The target is the putative nuclease YhcG from Flavitalea sp. BT771, possibly a single domain of it.

Target sequence: MEFGFCFEARQRRITFDNEHYRIDLVFYHRILKCHVLIDLKIGKFTHADAGQMTLYLNYYESEETAEGDNPPIGIILCADKSDPLVKYTTAGKDNQLFVSKYLLELPDKKGLENFIRKEIDG

Starting binder sequence: MPREILFPDGIVVEVESPDGEPLYLFIFLLRDRSGRIVQGVKPVKEPTPEAYREAFEEFLELLRQ

This is the structural model for those sequences.
């Protein structure tokens, strides 16, 4: 059985014109023949998260995609999301940009607030 | 040790849960019969090979619907 995901990088830096960005995880998928970019979003998904992943996808398509590769895929993993917001911010990218919620049930409000505060303060 | 663990059909990513316990995400990608990319995520508390197989089988069943 062929393995799909091949690890490439964690915290991959992208730099152009003194702009600095970091992609949390980068893989190459040998079966899909494309890069897979993964960002972990602490907290609720916003339109800015979609915009940032779109930037990463466009960068990889222009600068990292080899002849014969398919366009890259982006996955945003977030604590919570609004389904209409995801729909409107990822429209037209149905095969390329995915947003997945990783908390299946809402935690109690204090737990979520403390988690978000910890990530902001640290 | 990397926080990413590779399985044949997917990956496992560790995240911090609000209560301080680790949470692990099985992430799947594949192309369905119509050529569309399908993505799945299954959170688990323990990323065992058995949990991975169960999660992947659940993912495949969704594709058959």

Every structure and binding outcome here comes from computation rather than experiment.

Q: Quick check on the binder replacement L29F: predicted gain, loss, or wash?

A: A large loss. In the starting design, our first parent, strand 3 residue L29 nestles among the target's hydrophobic F5, L32, V36, I73 and I75. With phenylalanine, no reliable binding arrangement emerges, suggesting that the rigid ring fits poorly. Leucine stays.

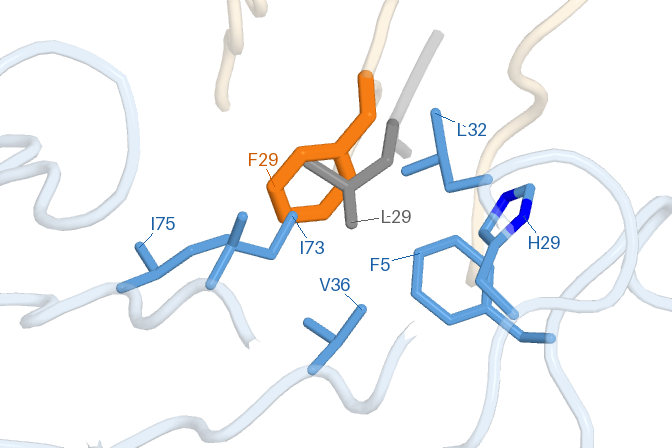
L29F near target F5, L32, V36, I73 and I75, with the old side chain gray, the new one orange and target residues blue. In every panel, a dashed line is a polar contact in that particular model; the description keeps to bonds found in a majority of the models.

Q: Should V13A be considered a gain-of-binding design?

A: No, it is predicted to lose binding. Binder V13, on strand 2, rests against target L25, while alanine makes no lasting contact. A lone methyl group is probably too short, and valine is kept.

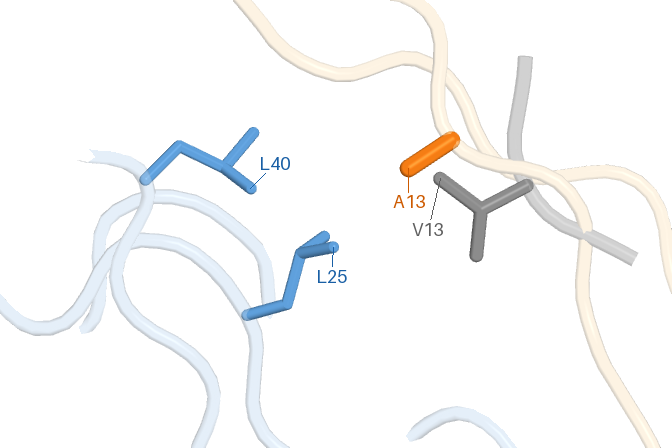
V13A beside target L25 and L40.

Q: Relative to the parent, is R36G expected to bind more tightly or more loosely?

A: More loosely. Binder R36, on strand 4, only grazes target D94 and N95, and glycine still grazes N95. These faint contacts explain little, though glycine's flexibility may weaken the strand. The parent is unchanged.

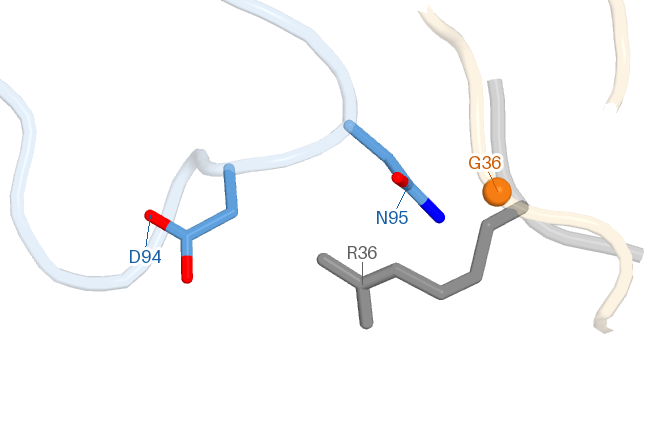
R36G beside target D94 and N95.

Q: Does the design with E4I and F7Y enhance predicted binding?

A: Yes, it does. On strand 1, binder E4 lies against target F7 and F27; isoleucine keeps those contacts and adds target L25. Binder position 7 just brushes target F3 with either ring, while binder L6 now settles against F3. Trading a charge for a hydrocarbon plausibly suits this oily surface, but neither replacement is tested alone. Both carry forward into the new parent.

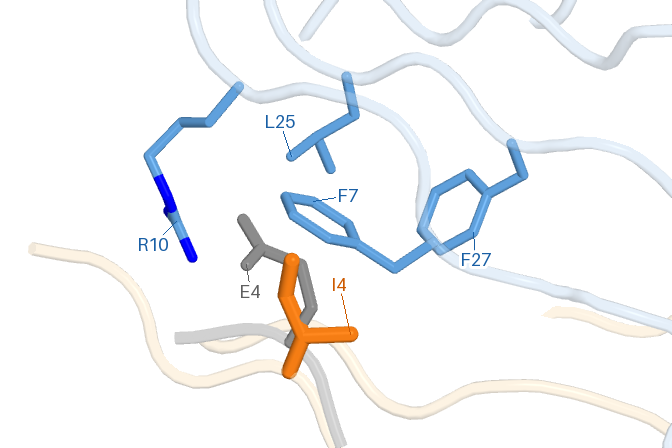
E4I with target F7, R10, L25 and F27.

Q: Rate V15Y in the model: helps, hurts, or neutral?

A: It hurts. Binder V15, on strand 2, touches target L40 and Y102. Tyrosine retains only L40, and binder L25 loses target L77, so the larger side chain may disturb neighboring packing. Valine stays.

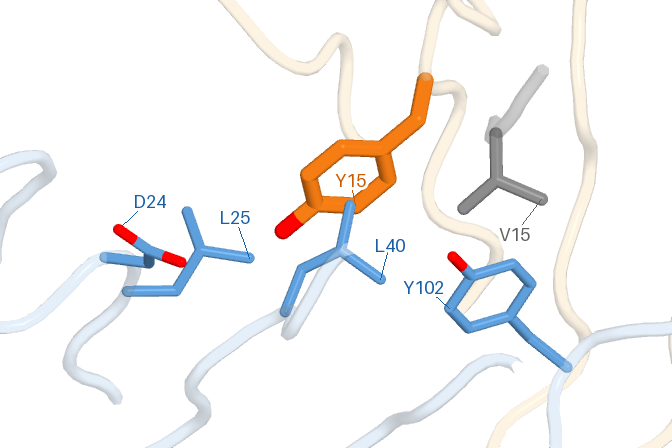
V15Y among target D24, L25, L40 and Y102.

Q: Is predicted binding preserved with P43L?

A: No, it is greatly reduced. Binder P43, on strand 4, sits against target Y102 and L104. Leucine exchanges L104 for L106, while binder V15 and L23 lose Y102 and binder V13 loses target L40. Proline's compact, rigid ring may help seat this whole region, and it is retained.

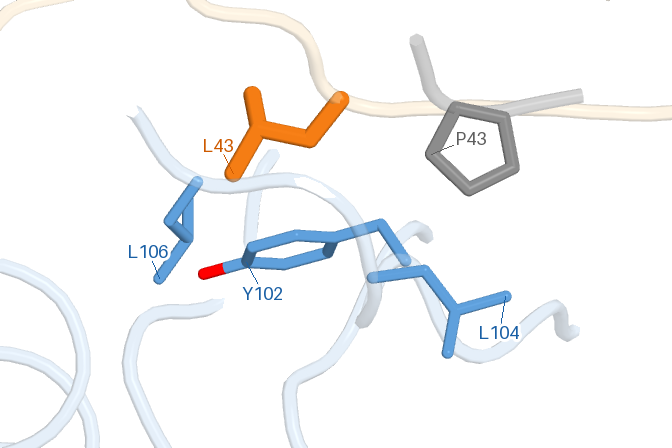
P43L near target Y102, L104 and L106.

Q: S17E with P43M: predicted gain, loss, or wash?

A: A loss. Binder position 17, on strand 2, has no consistent partner before or after, and methionine keeps proline's contacts with target Y102 and L104. Elsewhere, binder P2 gains target R10, but binder I4 loses target L25, and binder V13 and V15 lose target L40. Removing proline may again unsettle the fit, though S17E could contribute. Neither is kept.

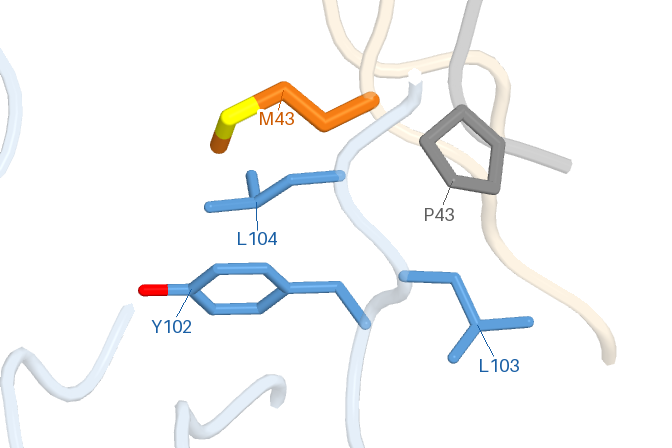
P43M near target Y102, L103 and L104.

Q: Does L25W count as a gain-of-binding design?

A: No, predicted binding falls sharply. Binder L25, on strand 3, bridges target L77 and Y102. Tryptophan holds only Y102, which binder P43 now loses, although binder P2 picks up target L40. The bulky indole seems ill suited to this space, so the parent stands.

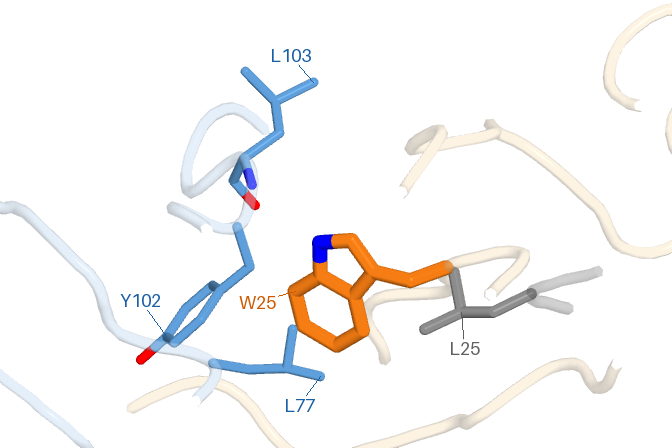
L25W with target L77, Y102 and L103.

Q: On the parent carrying E4I and F7Y, is L29F a tighter or a looser predicted binder?

A: Looser. The ring keeps target F5, V36 and I73, gives up L32 and reaches I75 and F98. Meanwhile, binder I27 loses target L77, and binder Q39 loses both its contact with target I75 and its hydrogen bond to S100. Phenylalanine apparently makes room at its neighbors' expense, and is dropped.

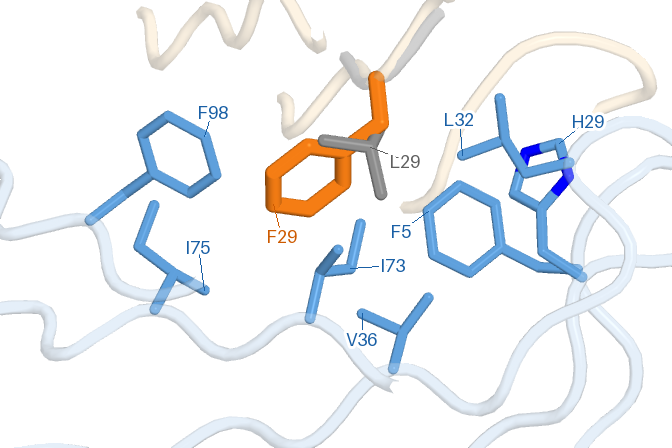
L29F among target F5, L32, V36, I73, I75 and F98.

Q: Does Q39F enhance modelled binding?

A: No, it is essentially unaltered. Binder Q39, on strand 4, lies against target I75 and F98 and hydrogen-bonds to S100. Phenylalanine touches the same residues without that bond, and binder V41 loses S100. Added hydrophobic surface may roughly offset these losses. The parent keeps glutamine.

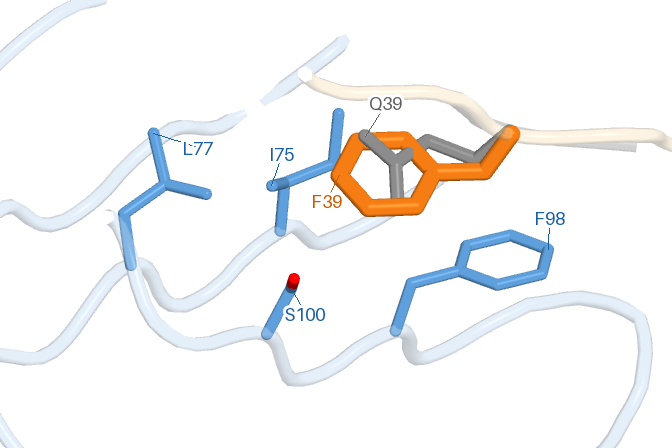
Q39F with target I75, L77, F98 and S100.

Q: Rate the predicted effect of L25Y with Q39I: helps, hurts, or neutral?

A: It hurts greatly. In the parent, binder L25 meets target L77 and Y102, and binder Q39 meets target I75, F98 and S100. The new design has no dependable placement on the target. Another ring at position 25 is a plausible cause, but isoleucine may share the blame. Both are discarded.

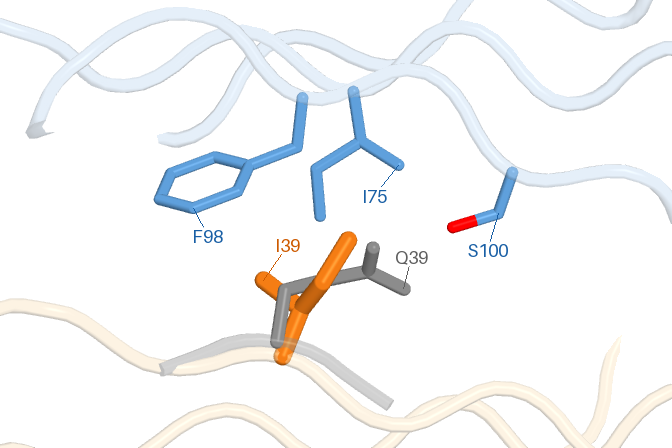
Q39I, laid onto the parent's pose, near target I75, F98 and S100.

Q: Is binding expected to be preserved with L29F and R31A?

A: No, it is much reduced. On strand 3, binder L29 normally fills the space among target F5, L32, V36 and I73, while binder R31 skims target L32 and N70. After the replacements, the complex cannot be modelled with confidence. Shortening R31 does not rescue the phenylalanine, and the parent remains.

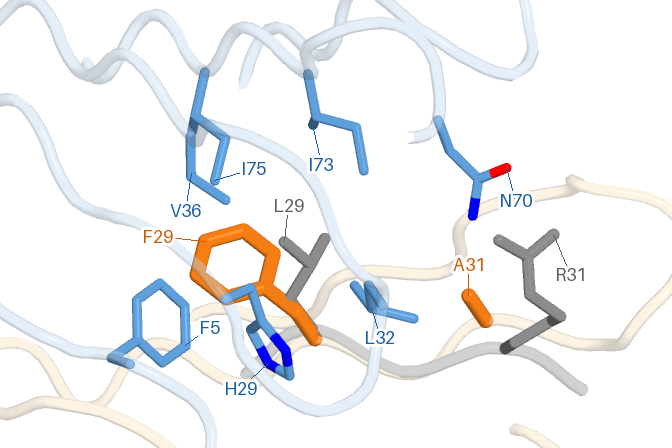
L29F and R31A, laid onto the parent's pose, near target F5, L32, V36, N70 and I73.

Q: I11L with L25F: gain, loss, or wash in the model?

A: A large loss. Binder position 11, on strand 2, still touches target F5 and F27, and position 25 still touches target L77 and Y102. However, binder P18 loses target L103 and binder P43 loses Y102. The latter echoes L25W and suggests that a ring crowds this area, though I11L is not tested separately. Neither carries forward.

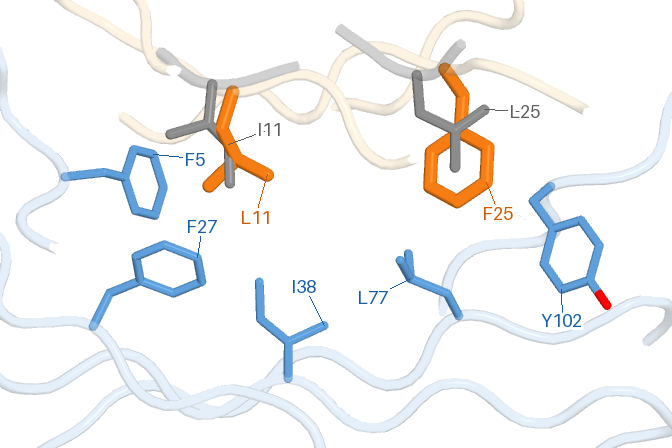
I11L and L25F with target F5, F27, I38, L77 and Y102.

Q: Should L6V be considered a gain-of-binding design?

A: No, its predicted effect is neutral. On strand 1, binder L6 leans on target F3, and valine touches both F3 and F5. Either aliphatic side chain appears adequate against these rings, and the parent keeps leucine.

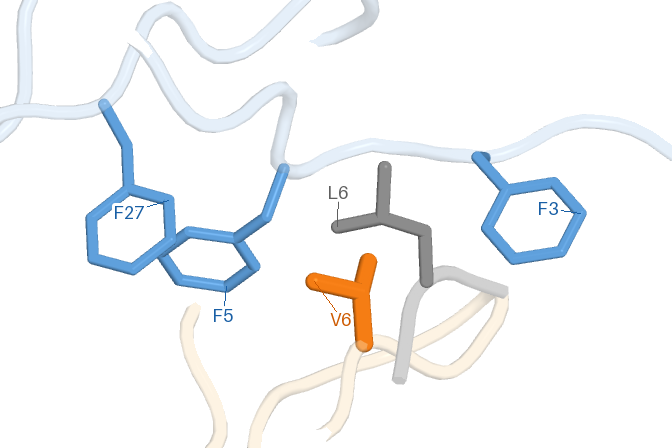
L6V beside target F3, F5 and F27.

Q: Is the design with P18G and I27L predicted to be tighter or looser than the parent?

A: Looser. Binder loop residue P18 touches target L103, a contact glycine cannot sustain. On strand 3, leucine keeps binder I27's contact with target L77 and adds I75. The binder also repositions, and its V15 loses target L40. A floppier loop could be responsible, but the effects cannot be separated, and both replacements are dropped.

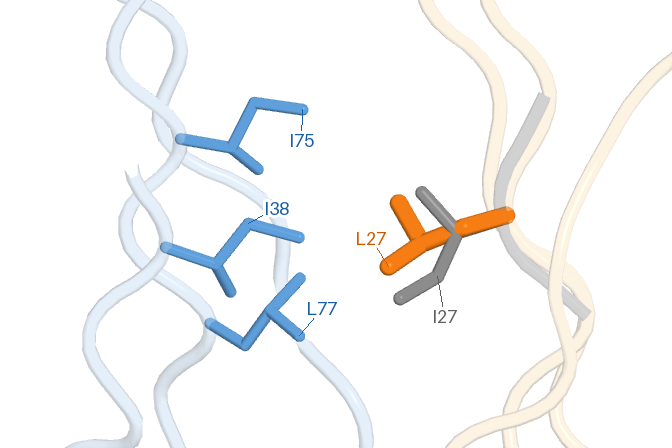
I27L with target I38, I75 and L77.

Q: Does Q39L enhance predicted binding?

A: Yes, it does. Leucine gives up glutamine's hydrogen bond to target S100 but stays against the hydrophobic I75 and F98, and its backbone now hydrogen-bonds to that of target I116. The binder settles differently: its helix residues F59 and L62 meet target F115, and L62 forms a backbone hydrogen bond with target R117. Binder V13 loses target L40, and binder I27 loses target L77.

Leucine's shape may favor an arrangement that engages the target's C-terminal strand. Hydrophobicity alone seems insufficient, since phenylalanine made little difference. This design becomes the parent.

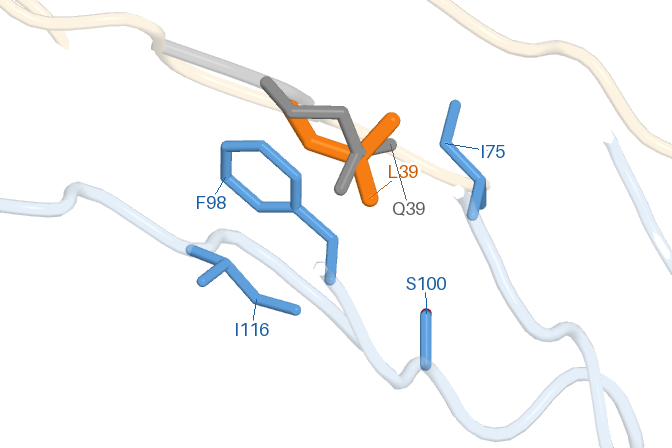
Q39L with target I75, F98, S100 and I116.

Q: Rate V13I as modelled: helps, hurts, or neutral?

A: Neutral. Isoleucine keeps valine's contact with target L25 and reaches L40. However, the binder moves, and its L62 loses both target F115 and the hydrogen bond to R117. These changes may cancel out, and valine stays.

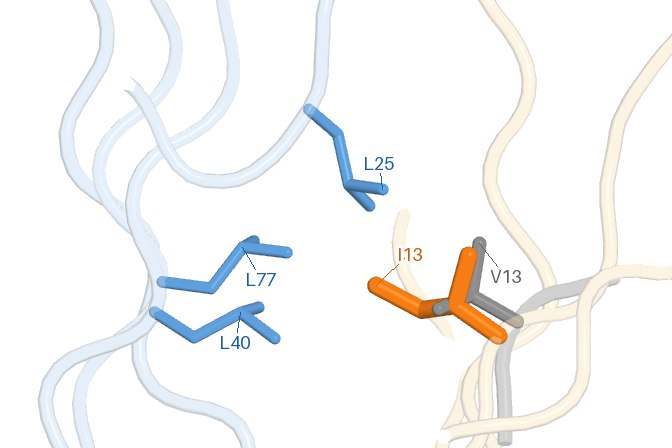
V13I near target L25, L40 and L77.

Q: Is predicted binding preserved with L39V?

A: No, it is reduced. Valine still touches target I75 and F98, but the backbone hydrogen bond to target I116 disappears, as does binder L62's bond to target R117. A shorter side chain, branched next to the backbone, may support this arrangement less well. Leucine is retained.

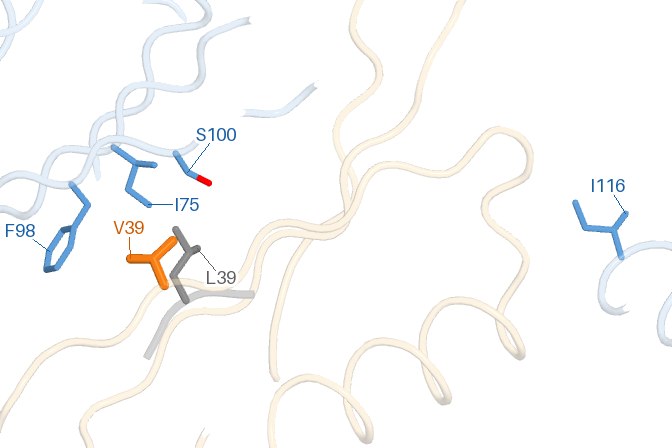
L39V with target I75, F98, S100 and I116.

Q: Quick check on P8F: predicted gain, loss, or wash?

A: A large loss. Binder loop residue P8 rests on target F3 and shares a backbone hydrogen bond with target G4. Phenylalanine keeps both and adds target M1, while binder R31 gains target L32. Yet the binder changes position, its F59 and L62 leave target F115, and the bond to R117 breaks. Proline may hold the loop in a shape that supports those distant contacts, and it stays.

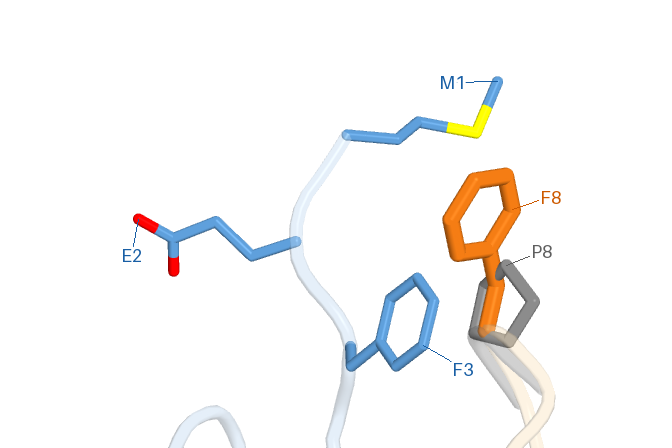
P8F beside target M1, E2 and F3.

The best design overall carries E4I, F7Y and Q39L. It is predicted to bind far better than the starting design, with a confidently modelled interface.

Final binder sequence: MPRIILYPDGIVVEVESPDGEPLYLFIFLLRDRSGRIVLGVKPVKEPTPEAYREAFEEFLELLRQ

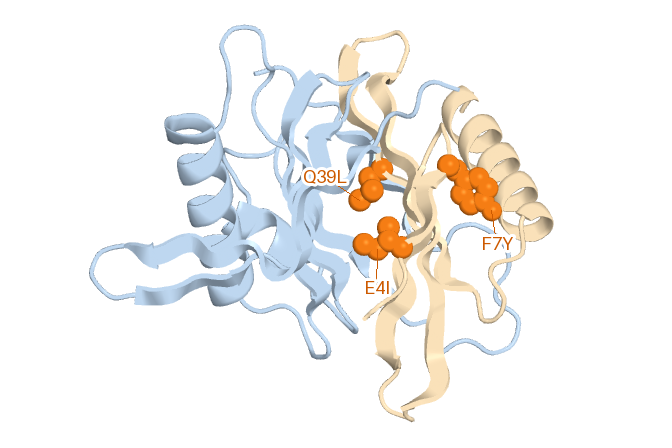
The final complex, with the target pale blue, the binder pale orange and side chains that differ from the start as orange spheres.

For this target, the predictions favor a sheet of medium-sized aliphatic side chains. Binder I4, L6 and I11 cover the target's aromatic F3, F5, F7 and F27. Binder V13 and V15 meet target L25 and L40, with valine or isoleucine acceptable at 13. Leucine is preferred at binder position 25, against target L77 and Y102; at 29, against target F5, L32, V36 and I73; and at 39, against target I75 and F98.

They also favor engaging the target's C-terminal stretch. Binder L39 and V41 pair through their backbones with target I116 and N114, helix residues F59, L62 and L63 cover target F115, and binder D32 and R36 form salt bridges with target R117 and D121.

The binder's prolines at 8 and 43 appear worth keeping, as does the one at 18, on weaker evidence. Avoid aromatic rings at binder positions 8, 15, 25 and 29, alanine at 13, glycine at 36 and valine at 39, and be wary of any local contact gained at the cost of packing elsewhere.